# Fitting a minibinder to the helices of a DUF2732 protein

The surface covered by the binder lay mostly along two helical stretches of the target, a DUF2732 domain-containing protein from Enterobacterales. A short loop joined them, and leucines, isoleucines and phenylalanines sat among polar and charged residues. The binder was a 72-residue helical miniprotein. Plausible as they may look, the structures and binding effects described here were all computed, and none was measured.

Target sequence: MSLTVGQEMRNKADSEATNWMLNQARNQAKADAAITFSSHLDSLISHAIQEQLDRVEILELLGQESIRFHNEGLENKEVM

Starting binder: MSTAERILLLFRILAPKLESEEDLRLAKKVLKMLAEAAVEKGVDEREMKRAVKEIAEELEEGLEKAERRRAQ

The two are predicted to dock like this:
Amino acid sequence: MSLTVGQEMRNKADSEATNWMLNQARNQAKADAAITFSSHLDSLISHAIQEQLDRVEILELLGQESIRFHNEGLENKEVM
Amino acid sequence: MSTAERILLLFRILAPKLESEEDLRLAKKVLKMLAEAAVEKGVDEREMKRAVKEIAEELEEGLEKAERRRAQ
């Protein structure tokens, strides 16, 4: 049993409104995550300066944090 | 201070410490990973691309300065 043309158009409009609401929620979550991310970067900057980290230590620190942030982003955003 | 400016500051600390082309390559790889993570978390992609270009130039200058010091 197939949907009528009118039902298909209404279903499409409802889906578009739902997508708009989901996009707004995603934007808010991204803003919250960006604040957390930038706070973490501030901590890394302070640590690198205070401990006078060398190139190897800084690269390892940034590499580890990059992987962690990337994995967290994939889990949180792509599942939704 | 924007997230892109924070990333720039981290790499400004790193740039004068580079000693080899391998350091530069790894620094650029980490920069790419951080920039992608930042965009995923909502940082403006155009702003981040501008910052990445600026950071890459500073990293290259850092290595050039290190190479000049070793040639002396």

The starting design had no dependable placement on the target. Each variant was made from the best design so far and compared with it, and mutations always refer to the binder.

## The binder's two interface helices

The predicted verdict on I7T with K17R, both in the first helix, was reduced binding. One made a hydrophobic side chain polar and the other kept a positive charge, but without a settled pose neither could be tied to a contact.

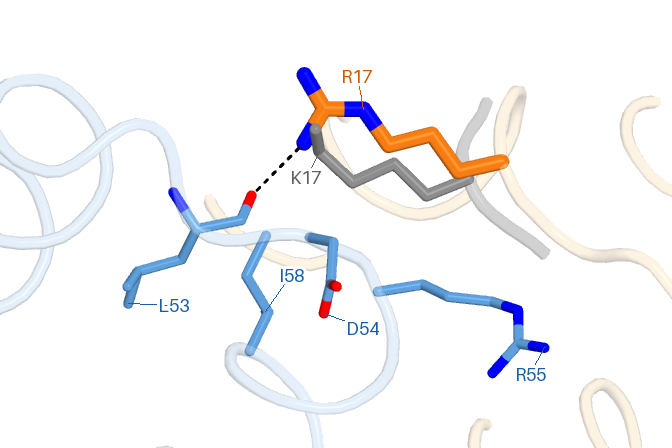
K17R near target Leu53, Asp54, Arg55 and Ile58, with the old side chain gray, the new one orange and the target's residues blue. Throughout, dashed lines are the polar contacts of just the one model drawn; the text goes by what most predictions agree on, which may be fewer bonds.

Under L10K, modelled affinity went down. The placement remained uncertain, though putting a charge into this hydrophobic stretch of the first helix may have cost nonpolar binding surface.

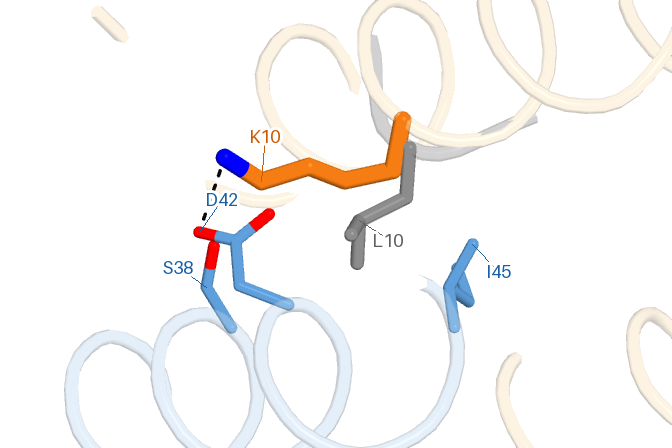
L10K near target Ser38, Asp42 and Ile45, with the old binder laid onto the new pose.

It would seem from the prediction that K17A with V30N left affinity lower. The pair removed a charge from the first helix and added an amide to the second, and there were no trustworthy contacts to separate their effects.

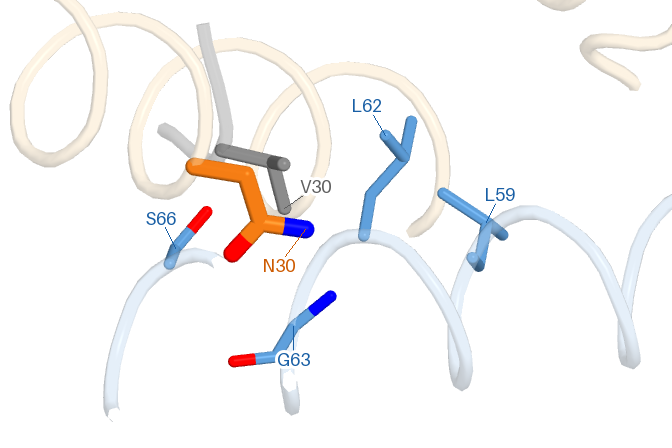
V30N near target Leu59, Leu62, Gly63 and Ser66.

The variant with L10Y and E40Q probably bound worse, going by the model. A bulkier ring on the first helix and a neutralized acid on the second still gave no defined interface.

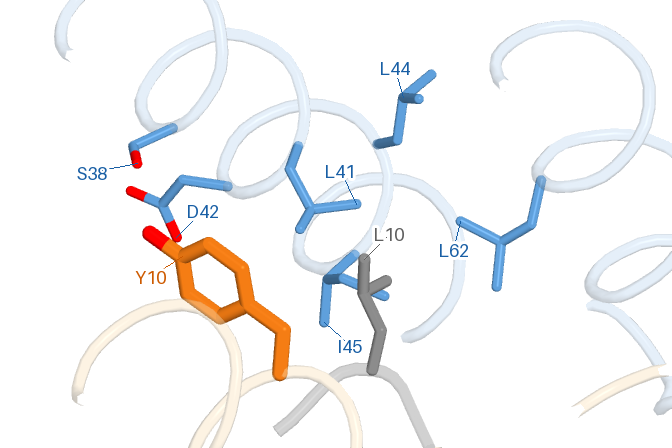
L10Y near target Leu41, Leu44, Ile45 and Leu62.

I7V with A27I rendered the binder less potent in the prediction. These trimmed a hydrophobic side chain on the first helix and enlarged one on the second, but the docking was too uncertain to say which mattered.

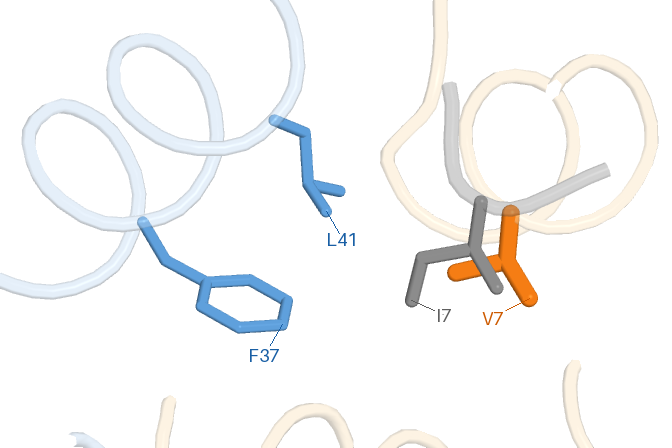
I7V near target Phe37 and Leu41.

The computed verdict on T3V with R6I was reduced binding. Making the start of the first helix greasier did not settle the pose, so contacts offered no explanation.

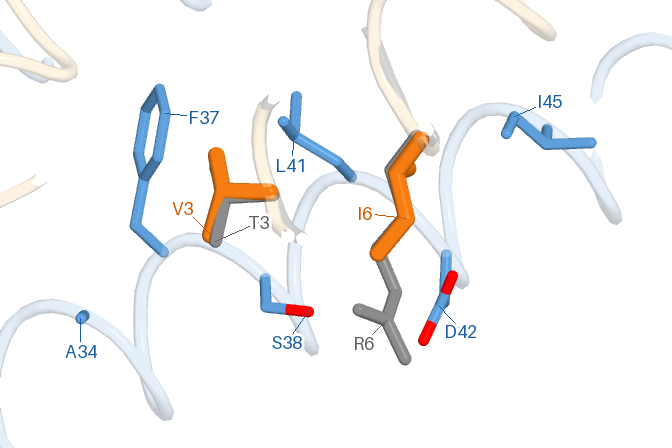
T3V and R6I near target Phe37, Ser38, Leu41, Asp42 and Ile45.

## Around the target's Phe37

Under A37S, in the binder's second helix, predicted affinity went up, and the mutation was kept. Where the alanine version had no reliable placement, the complex now took a defined pose, with binder Ser37 against target Phe37. A small residue seemed to fit beside that ring, although the contact did not explain why a hydroxyl helped.

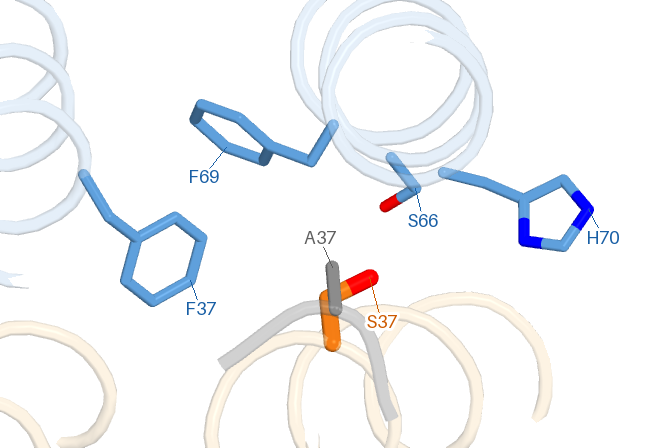
A37S near target Phe37, Ser66, Phe69 and His70.

It would seem that V30Y with K41H, both in the second helix, left modelled affinity much higher, and both were carried forward. Binder Val30 had touched only target Leu62, whereas the tyrosine also covered Gly63 and made a backbone hydrogen bond to Ser66. Binder His41 kept the lysine's contact with target Phe37 and added Ala33.

Meanwhile binder Lys17 lost its contact with target Asp54 and its hydrogen bond to the Leu53 backbone. The broader packing of the new rings plausibly outweighed this, but neither mutation could take the credit alone.

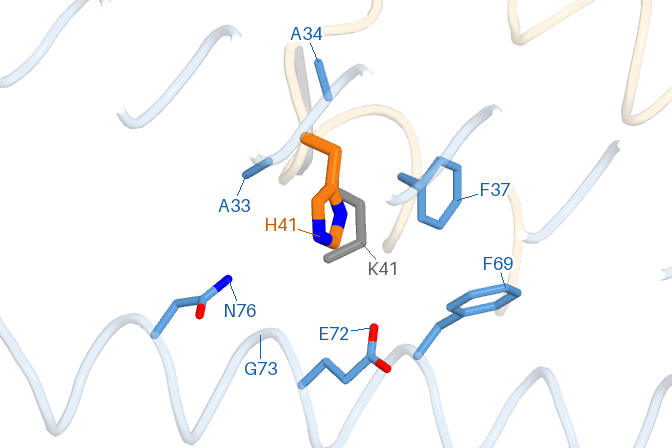
K41H near target Ala33, Ala34, Phe37 and Phe69.

## From the target's Ile45 to Ser66

The L10M variant probably bound worse, according to the model. Binder Leu10 had rested on target Leu44, Ile45 and Leu62. Methionine kept these and reached Leu41, while binder Tyr30 picked up target Ser66, so the contacts did not account for the loss. Perhaps leucine's compact, branched shape suited the site better than a flexible chain.

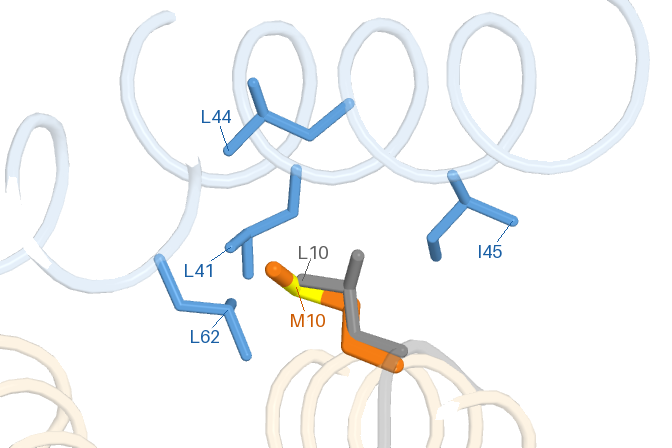
L10M among target Leu41, Leu44, Ile45 and Leu62.

L9I with M33P rendered the binder more potent in the prediction, and both were retained. In the first helix, Ile9 lay on target Ile45 just as leucine had. In the second, Pro33 kept the methionine's contact with target Ser66 but gave up Ile67. Binder Tyr30 gained packing on target Ser66, and binder Ser37 on target Phe69. Proline usually disturbs a helix, and a small adjustment here may have seated its neighbours better, though the two mutations were never tested apart.

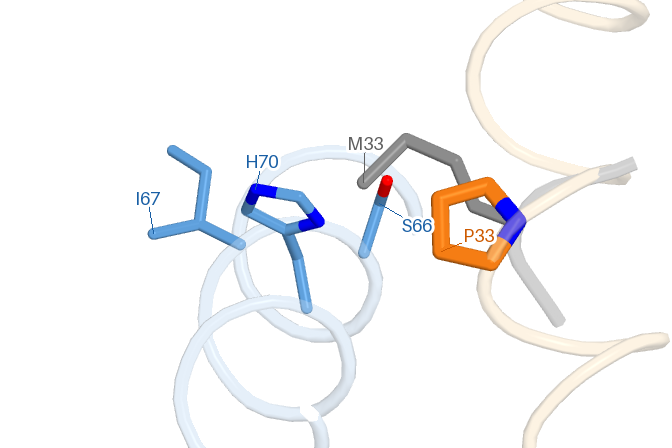
M33P near target Ser66, Ile67 and His70.

The predicted verdict on Y30K was reduced binding. The binder's tyrosine had spanned target Leu59, Leu62, Gly63 and Ser66, and lysine held only Leu62 and Gly63. Contacts shifted elsewhere too: binder Asp23 left target Arg55 and Leu59, and binder Ser37 left Phe69. New contacts from binder Leu14, Lys17 and Leu26 evidently did not compensate. A slender, charged chain was probably a poor cover for this largely nonpolar patch.

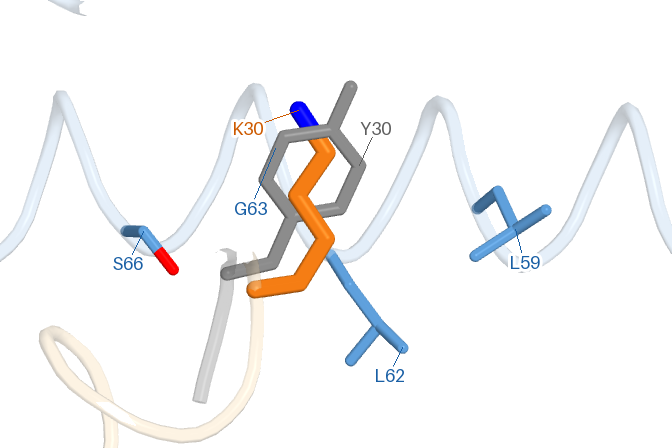
Y30K against target Leu59, Leu62, Gly63 and Ser66.

Under Y30F, computed affinity held about steady, and tyrosine stayed. Phenylalanine covered the same target residues, which suggested that the ring did the work and the hydroxyl was dispensable. Target Gly63, having no side chain, would leave room for either ring to lie close.

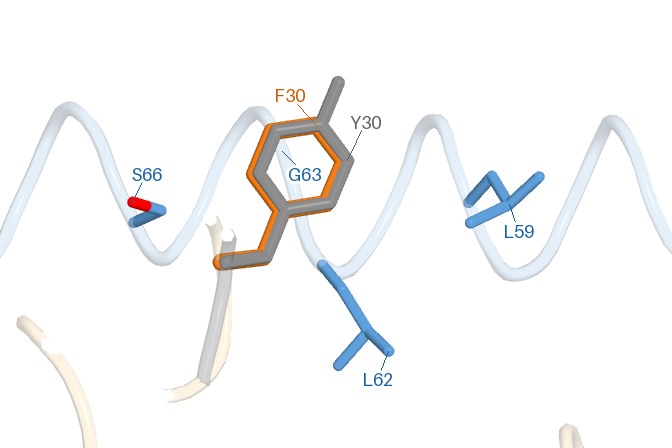
Y30F against target Leu59, Leu62, Gly63 and Ser66.

## The rim and the target's Arg55

It would seem that A27I with E40L, both in the second helix, left predicted affinity far lower. Binder Ala27 had just grazed target Leu59, and binder Glu40 had brushed Gly73 and Asn76. After the change the complex no longer held a definite pose. Isoleucine may have crowded the interface, or leucine may have suited a polar rim poorly, but this variant could not distinguish the two.

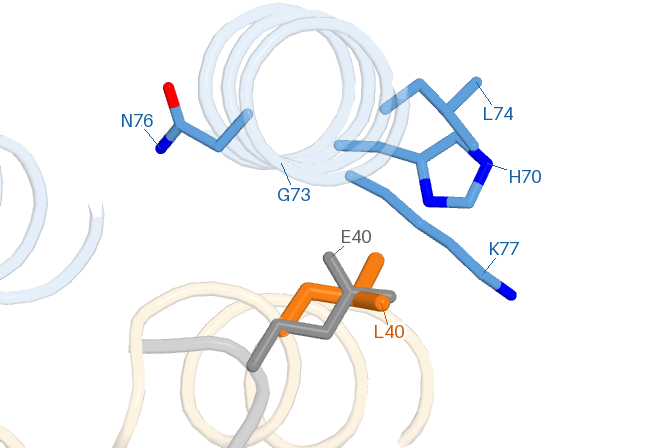
E40L near target His70, Gly73, Asn76 and Lys77.

The L18A variant probably bound about equally in the model, and it was not adopted. Leu18, in the binder's loop, had only skimmed target Arg55, and alanine made no lasting contact. Elsewhere, binder Leu10 gained target Leu62, Ile13 gained Ile58, and Tyr30 made its backbone hydrogen bond to Ser66. The loop leucine appeared to contribute little.

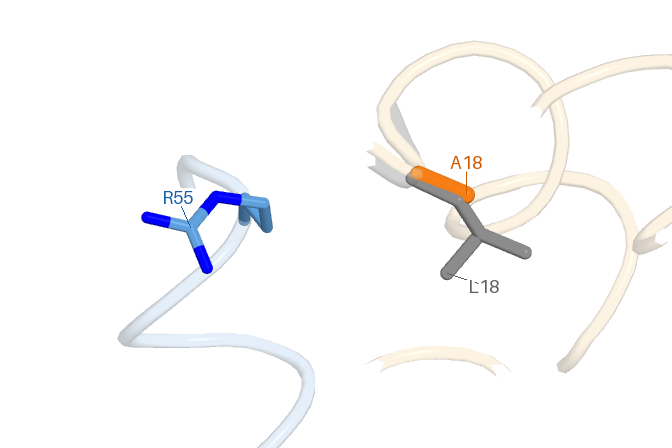
L18A near target Arg55.

## Along the target's Ile58 and Leu62

F11L rendered the binder far less potent in the prediction. Phe11, on the binder's first helix, had packed against target Leu62, and with leucine the pose became unreliable. That was a steep price for a modest contact, so the ring may also have supported the packing between the binder's own helices.

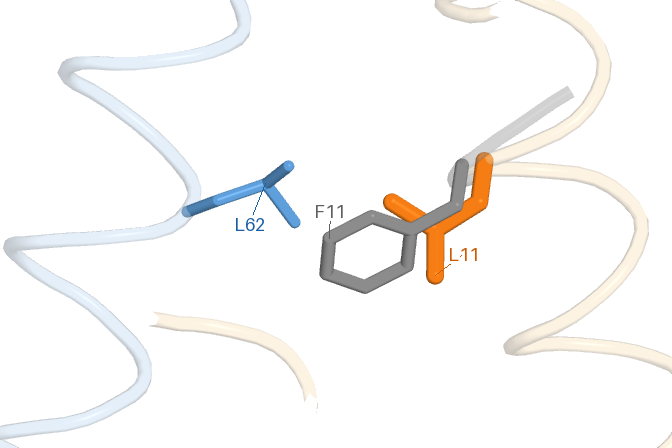
F11L near target Leu62.

The computed verdict on K17V was greatly reduced binding. Binder Lys17 had lain along target Asp54, Arg55 and Ile58, and the valine variant could not be placed with confidence. Lysine offers a long aliphatic stem and a charged tip that could complement the nearby aspartate. Short, branched valine offers neither and is less comfortable in a helix.

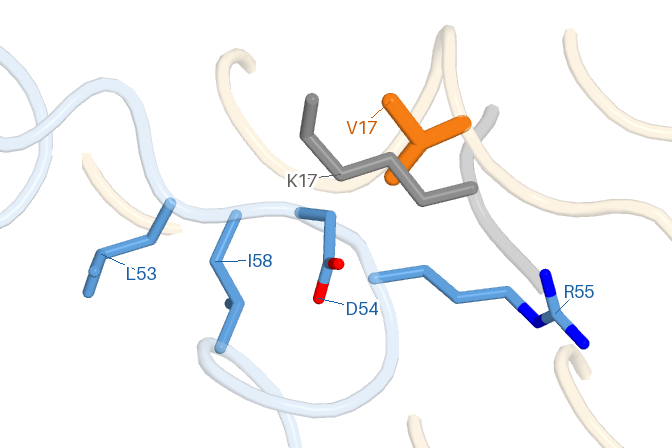
K17V near target Leu53, Asp54, Arg55 and Ile58.

Under L14V with K17A, modelled affinity went down sharply. Binder Leu14 had packed on target Ile58 and Leu59, beside the patch covered by Lys17, and shortening both left no dependable pose. Since replacing the lysine alone had already been costly, the share due to Leu14 remained unknown.

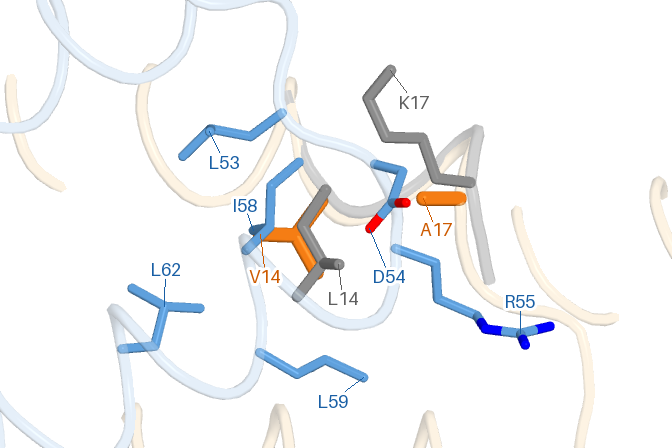
L14V and K17A near target Asp54, Arg55, Ile58, Leu59 and Leu62.

It would seem that L34F, in the second helix, left predicted affinity higher, and it was kept. The leucine had touched target Phe37 and Phe69. Phenylalanine gave up Phe37, kept Phe69 and reached target Leu41, Leu62, Glu65 and Ser66, bridging both target helices.

Binder Leu10 and Leu14 also gained target Leu62, and Ile13 gained Ile58, while Lys17 lost Ile58 and Asp23 lost its packing on Arg55. The larger ring probably filled the hydrophobic centre more completely.

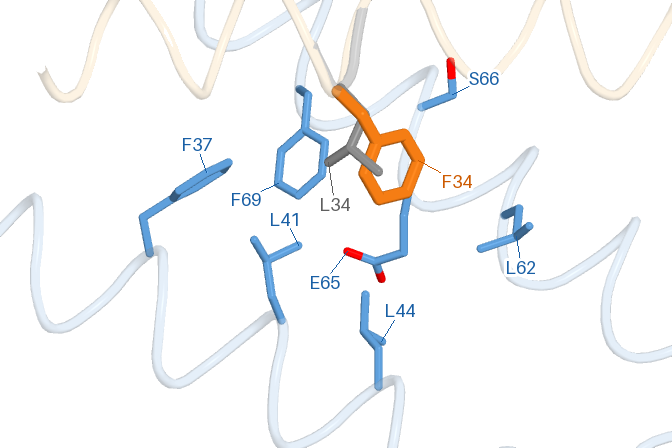
L34F among target Phe37, Leu41, Leu62, Glu65, Ser66 and Phe69.

## The assembled interface

The best design overall carried L9I, V30Y, M33P, L34F, A37S and K41H. It had a confidently modelled interface and was predicted to bind far better than the start.

Final binder: MSTAERILILFRILAPKLESEEDLRLAKKYLKPFAESAVEHGVDEREMKRAVKEIAEELEEGLEKAERRRAQ

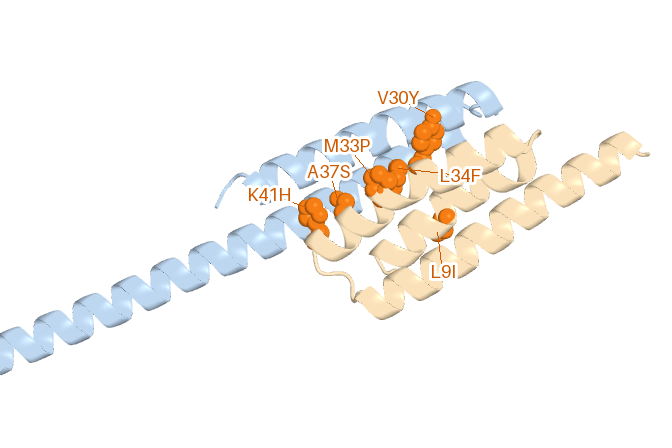
The whole final complex, with the target pale blue, the binder pale orange and the side chains that differ from the start as orange spheres.

The predictions favored a hydrophobic centre built around target Leu62, with aromatic rings at binder positions 11, 30 and 34. Either tyrosine or phenylalanine served at 30. Leucine was preferred at binder position 10, and together with Ile9, Ile13 and Leu14 it covered target Leu44, Ile45, Ile49, Ile58 and Leu59. Around target Phe37 they favored a small serine at binder position 37. His41 and Pro33 also belonged to the binder's preferred set, though each arrived with another mutation.

At the edges, the models favored keeping binder Lys17 near target Arg55. They also showed salt bridges from binder Glu19 and Asp23 to that arginine, and from binder Arg6 to target Asp42, none of them tested in isolation. The predictions argued against lysine at binder positions 10 or 30, shrinking Phe11, shortening Lys17, and placing larger hydrophobic residues at 27 and 40 together.